Client: The target is an IgE-binding protein from Aspergillus.

Target sequence: MHISLLSSALALTLAAPSLAQVGGWITPDAGQTGTITDPSRVYCIIADGRLEASRDCTVFTSNGEGGFSSANGWLYLNEESAELGFASEEPSFLWQGRPAAIGGSTELLSYFTATDEEPVYGPTWNHVPGTNHVGIWTGDVSSEAPVWLSFVPESS

Starting minibinder: MSEEQKKLAFELFKERALEIGKDNPKLLKQMKKNIKEAEEKYSDPTEQQLHSGEVFNYLIRQQ

Predicted structure:
């Protein structure tokens, strides 16, 4: 029975939706490199933290504990701007997601405290109209555009 | 979004779709055909991407 193919049928062009995954929250293995993209892999986080269609995606390295480091610093939610950016020091919040059914990506990236079992932010994010930064999703569809984030390992 | 950004997004979509189909010649041929049809039917790259994406998801389900 191949009903699982129907669960992959969301509007996303390249990736099966990870919403069918029931397991717990995970991080990519320590040392794994990759990019952070929308579900279609067309848009990626670039050097200033925006999510854009680009061939110049920031390469992140997982530390295995919820940190994503890069040449630009550590991926974090800047609480002053309420947008994703890069910090010079490893943030105390943790990036976790859900394993994809196929392909080894980590889907639905969300931002946790060390003690919470549920995300403080995410898995829905705001792809800020006009600037393409990634900000906090509040549900105000009149001013916000929803987006989800995947860590896509480079080894493929 | 600028027109140049829309064009780049569609180009990246095509590259990702072809990567997924690279080891399946029948699927790859169908993907190329449907991308070409979207280019002929729509002039706006965003519409081309949306149409091609819907067809692509349909083709993937049939695998």
């Amino acid at each position: 029975m191949h009903i699982s193919l129907l669960s992959s049928a969301l509007a996303l062009t390249l990736a099966a939706p990870s919403l069918a995954q029931v397991g717990g929250w995970i991080t990519p293995d320590a040392g794994q490199t990759g990019t952070i993209t929308d579900p279609s892999r067309v848009y990626c986080i670039i050097a200033d933290g925006r999510l854009e269609a680009s061939r110049d995606c920031t390469v992140f390295t997982s530390n295995g504990e919820g940190g994503f480091s890069s040449a630009n610093g550590w991926l974090y939610l800047n609480e002053e701007s309420a947008e994703l950016g890069f910090a010079s020091e490893e943030p105390s919040f943790l990036w976790q997601g859900r394993p994809a059914a196929i392909g080894g990506s980590t889907e639905l990236l969300s931002y946790f405290t060390a003690t919470d079992e549920e995300p403080v932010y995410g898995p829905t994010w705001n792809h800020v109209p006009g600037t393409n930064h990634v900000g906090i999703w509040t549900g105000d569809v009149s001013s916000e555009a929803p987006v989800w984030l995947s860590f896509v390992p480079e080894s493929s | 979004m600028s027109e140049e950004q829309k064009k780049l997004a569609f180009e990246l979509f095509k590259e990702r779709a072809l990567e997924i189909g690279k080891d399946n010649p029948k699927l790859l041929k169908q993907m190329k055909k449907n991308i070409k049809e979207a280019e002929e039917k729509y002039s706006d790259p965003t519409e081309q991407q949306l149409h091609s994406g819907e067809v692509f998801n349909y083709l993937i389900r049939q695998q």

Consultant: All structures and binding outcomes here are computed predictions, not measurements.

Client: The first trial is L8→I, where the binder's helix 1 rests against target R55. Is the variant a tighter or a looser binder than the start?

Consultant: Looser, by prediction. No reliable pose emerges. Isoleucine branches nearer the backbone than leucine, which may suit this helical site poorly.

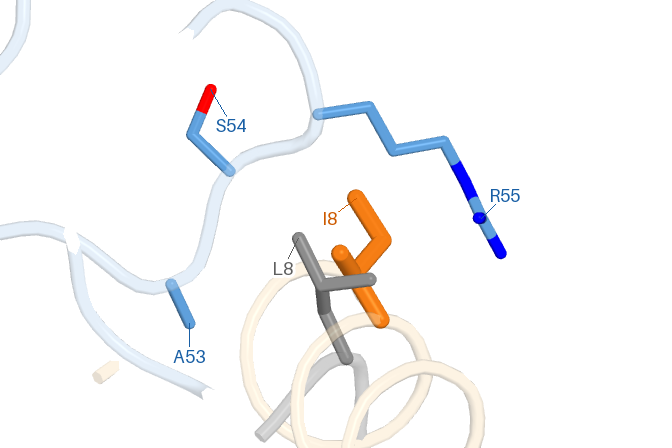
L8→I, with the old side chain gray, the new one orange, and target A53, S54 and R55 blue. These views use one predicted model apiece and draw its polar contacts as dashes; the text counts only contacts that most of the models share.

Client: Say we engineer A9→L into helix 1, where alanine meets target Y43. Gain, loss, or no real change?

Consultant: A predicted loss. The binder has no dependable placement, perhaps because leucine needs more room than the site offers.

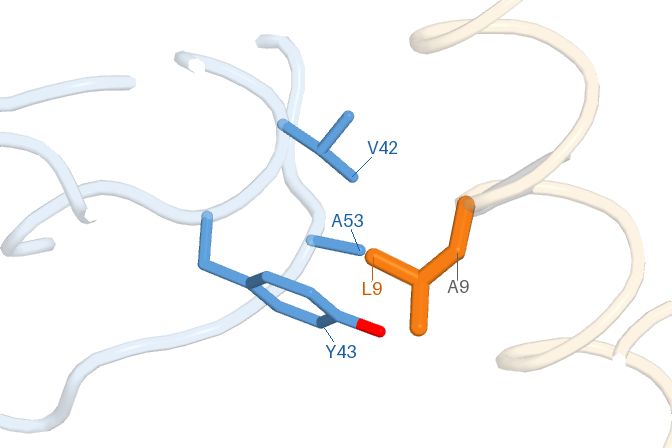
A9→L laid onto the earlier pose, with target V42, Y43 and A53.

Client: E15 in helix 1 forms a salt bridge with target R55. Gain, loss or no change from E15→D?

Consultant: Essentially no predicted change. The pose shifts and aspartate keeps the bridge, suggesting that charge matters more than reach.

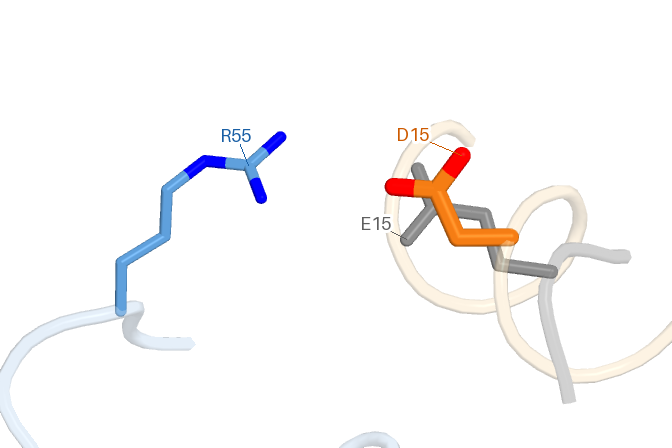
E15→D beside target R55.

Client: E11, also in helix 1, only grazes target R55. Is E11→D tighter or looser?

Consultant: Neither; expected affinity is about the same. Aspartate still grazes R55, so this contact seems peripheral, though the pose shifts and binder A9 loses its packing against target Y43. The start remains the working design.

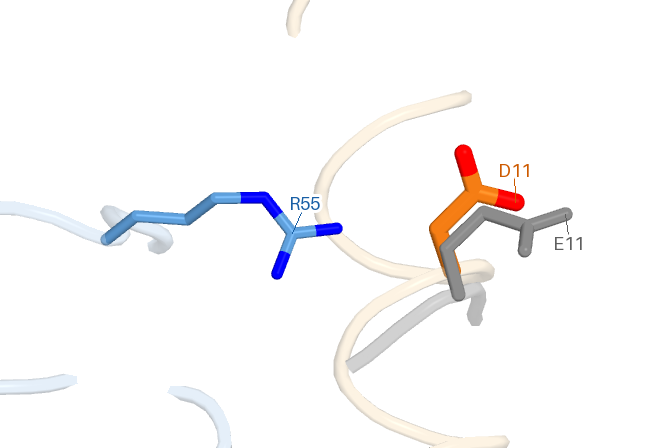
E11→D near target R55.

Client: Say we put A17→L into helix 1, where alanine has no consistent target contact. Gain, loss, or no real change?

Consultant: A predicted gain, so the swap enters the working design. In a shifted pose, leucine meets target L10, probably burying more hydrophobic surface. Binder R16 also comes near the similarly charged target R41.

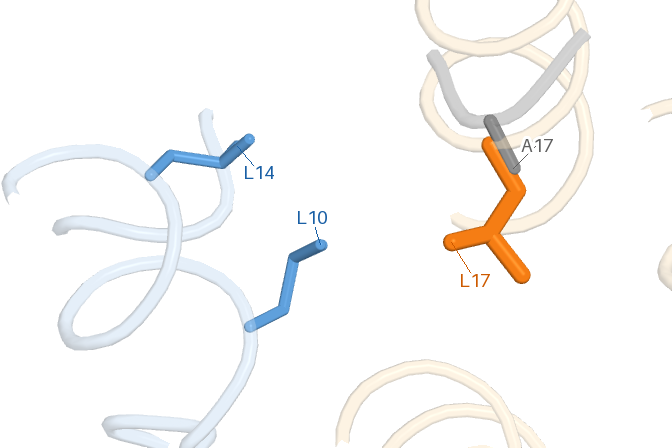
A17→L with target L10 and L14.

Client: H51 in helix 3 has no regular partner on the target. Gain, loss or no change from H51→L?

Consultant: A large predicted loss. The pose becomes uncertain, and the contacts don't explain why.

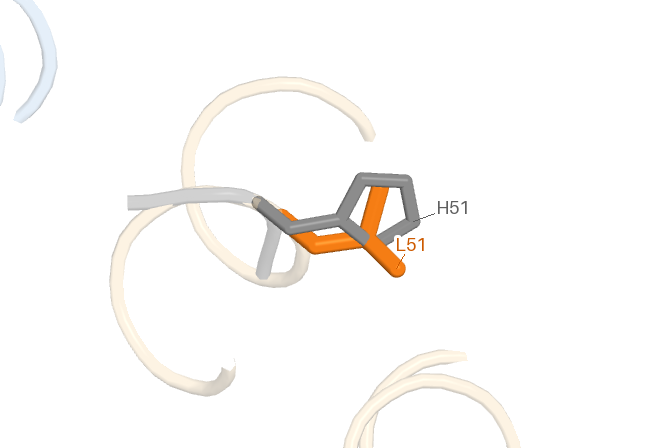
H51→L, with no target residue close enough to draw.

Client: L12 in helix 1 lies against target V42, A53 and R55. Is L12→Q tighter or looser than the working design?

Consultant: Far looser, as modelled. No clear binding arrangement remains, probably because a polar amide replaces leucine poorly on this largely nonpolar patch.

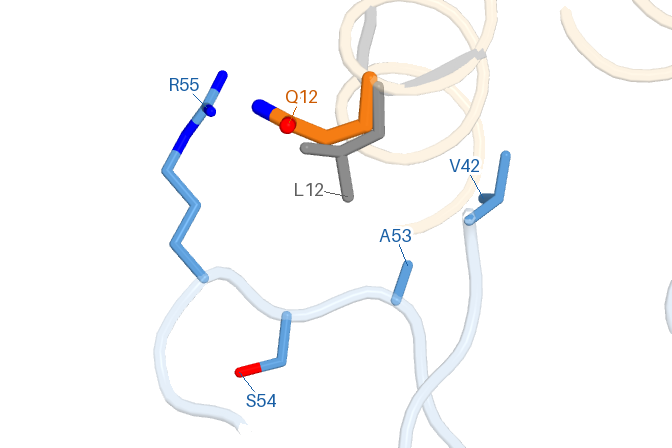
L12→Q laid onto the earlier pose, with target V42, A53, S54 and R55.

Client: Say we make L50→D in helix 3, where leucine contacts target L6. Does binding gain, lose or hold?

Consultant: It is predicted to hold, and the swap is not kept. Aspartate just brushes target M1, H2, S4 and S7, so the leucine contact seems dispensable.

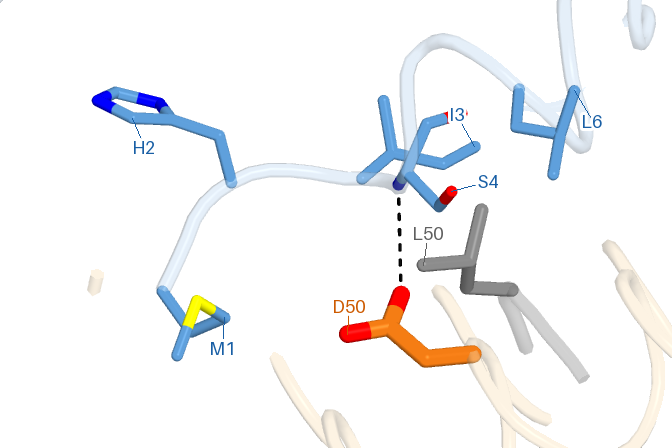
L50→D with target M1, H2, I3, S4 and L6.

Client: N57 in helix 4 lightly touches target A9, L10 and T13. Gain, loss or no change from N57→Y?

Consultant: No real computed change, so asparagine stays. The pose shifts and binder I60 reaches target S40, but tyrosine finds no lasting partner, which may be why it adds nothing.

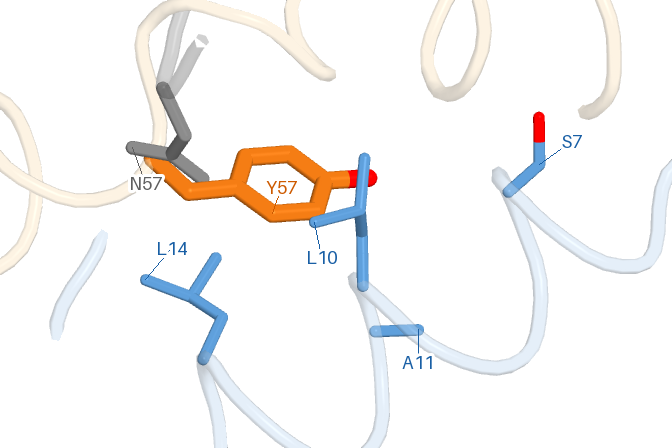
N57→Y with target S7, L10, A11 and L14, the old binder laid onto the new pose.

Client: F56 in helix 4 leans on target L10. Is F56→K tighter or looser?

Consultant: Predicted to be looser. The pose shifts and lysine holds no consistent contact, so losing the ring's hydrophobic packing is the likely cost.

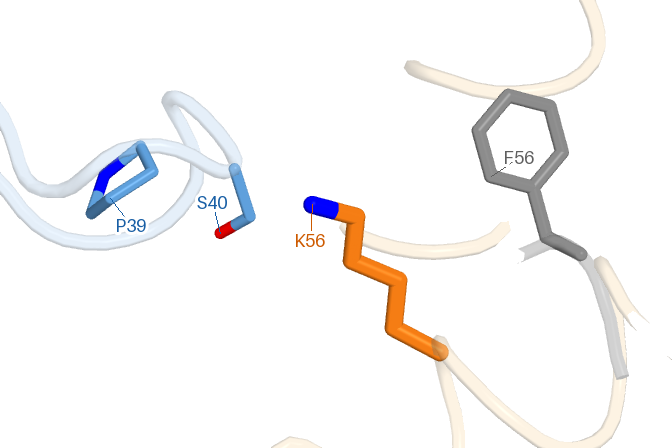
F56→K with target P39 and S40, the old binder laid onto the new pose.

Client: Binder A9 now skims target V42, Y43 and A53. Say we engineer A9→I. Gain, loss, or no real change?

Consultant: A large predicted loss, leaving no trustworthy pose. Both larger side chains tried here fare badly, which suggests a tight space.

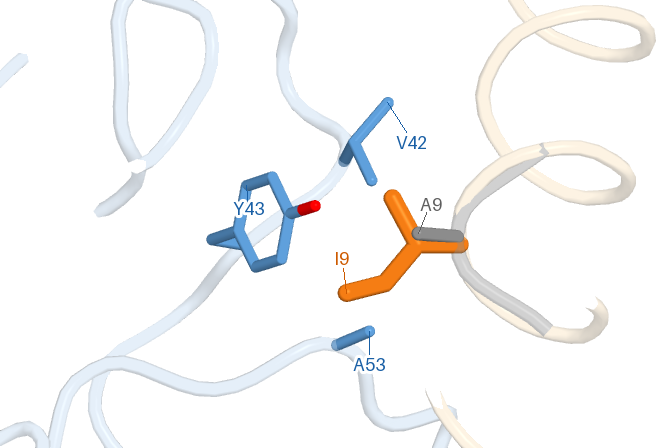
A9→I laid onto the earlier pose, with target V42, Y43 and A53.

Client: Binder L8 now sits against target A53. Gain, loss or no change from L8→I in this background?

Consultant: A predicted loss, this time large. Again the binder has no settled placement. Leucine's shape appears to matter, beyond its hydrophobicity.

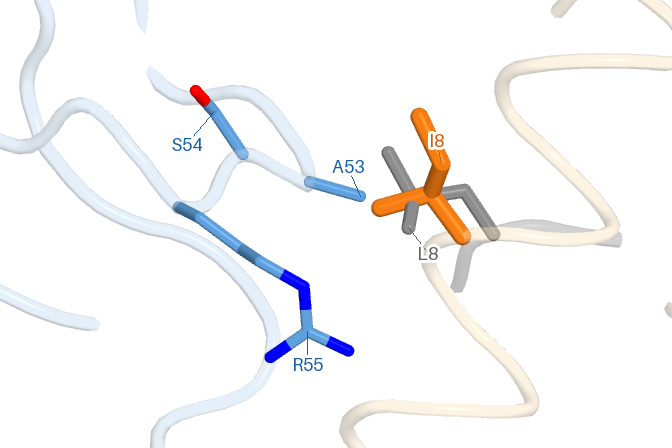
L8→I with target A53, S54 and R55.

Client: D44, in a binder loop, makes no sustained target contact. Is D44→N tighter or looser?

Consultant: Tighter, by prediction, and it joins A17→L in the working design. The binder adopts a different pose, but asparagine makes no sustained contact either. The swap removes a negative charge, though local contacts don't explain the gain.

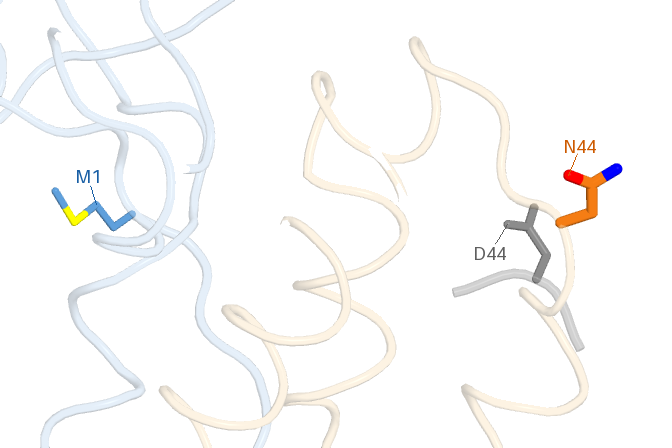
D44→N with target M1.

Client: Binder H51 now rests against target Y43 and H127 and hydrogen-bonds to target N132. Say we introduce H51→R. Gain, loss, or no real change?

Consultant: A predicted gain, and the swap is carried forward. Arginine keeps those contacts and adds hydrogen bonds to the backbone and side chain of target H127. Its long reach and hydrogen-bond donors probably suit these strands, outweighing the bond that binder E47 loses to target G130's backbone as the pose shifts.

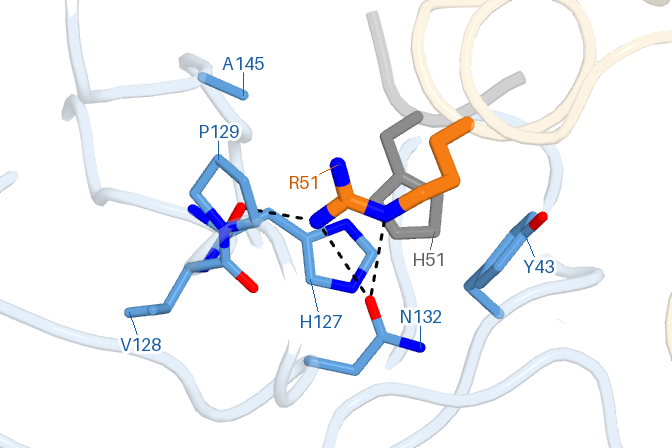
H51→R with target Y43, H127, V128, P129, N132 and A145.

Client: R16 in helix 1 hydrogen-bonds to target S40's backbone and lies against target R41, positive beside positive. Gain, loss or no change from R16→E?

Consultant: A computed loss. Glutamate still contacts R41, but forms no salt bridge and loses the backbone bond. That bond may be worth more than relief from charge repulsion.

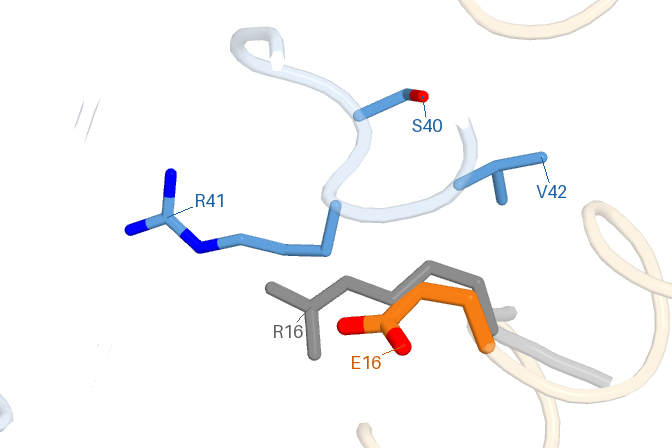
R16→E with target S40, R41 and V42.

Client: E15→W replaces the binder glutamate that pairs with target R55. Tighter or looser than the working design?

Consultant: Far looser in the prediction, with no well-defined pose. Since aspartate is tolerated in the earlier trial, the lost charge is a likely cause, though tryptophan's bulk may contribute.

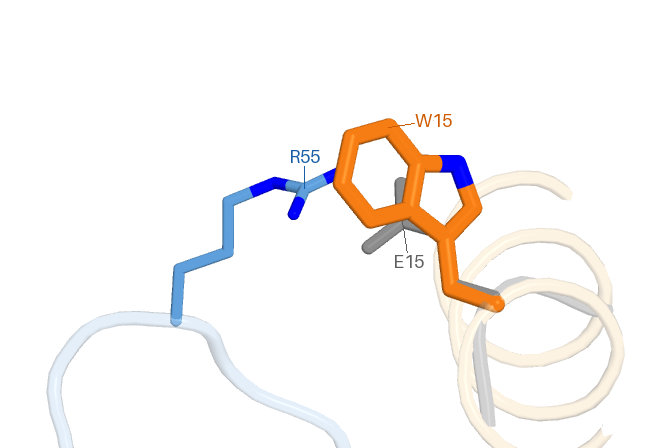
E15→W laid onto the earlier pose, with target R55.

Client: Which design is best overall?

Consultant: The one carrying A17→L, D44→N and H51→R. It is predicted to bind far better than the start, through a well-defined interface.

Its sequence: MSEEQKKLAFELFKERLLEIGKDNPKLLKQMKKNIKEAEEKYSNPTEQQLRSGEVFNYLIRQQ

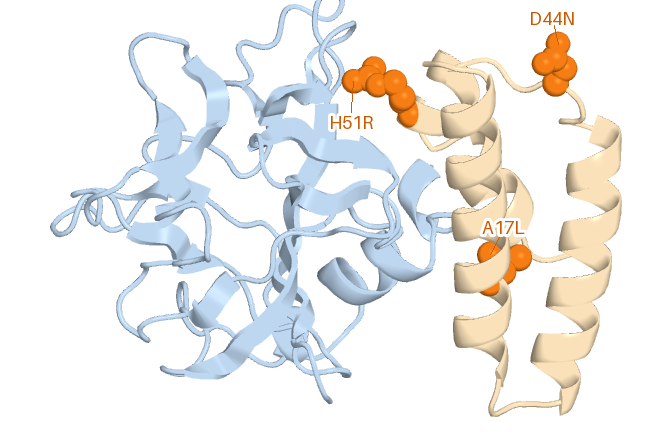
The whole final complex, with the target pale blue, the binder pale orange, and the side chains from A17→L, D44→N and H51→R as orange spheres.

Client: What does this target want from a binder?

Consultant: The predictions favor a hydrophobic center on helix 1. L12 covers target V42, A53, S54 and R55, while F13, never varied, meets target S40, V42 and Y43. From helix 4, F56 adds a ring against target S40.

Around that center they favor polar anchors: an acid at binder position 15 for target R55, arginine at 16 for target S40's backbone, and arginine at 51 for target Y43, H127 and N132. Binder L17 and N44 are also favored, although neither is a main contact in the final pose.

On the binder, the predictions argue against isoleucine at 8, bulky residues at 9, glutamine at 12, tryptophan at 15, leucine at 51 and lysine at 56. They also disfavor reversing the charge at 16, even with target R41 so close.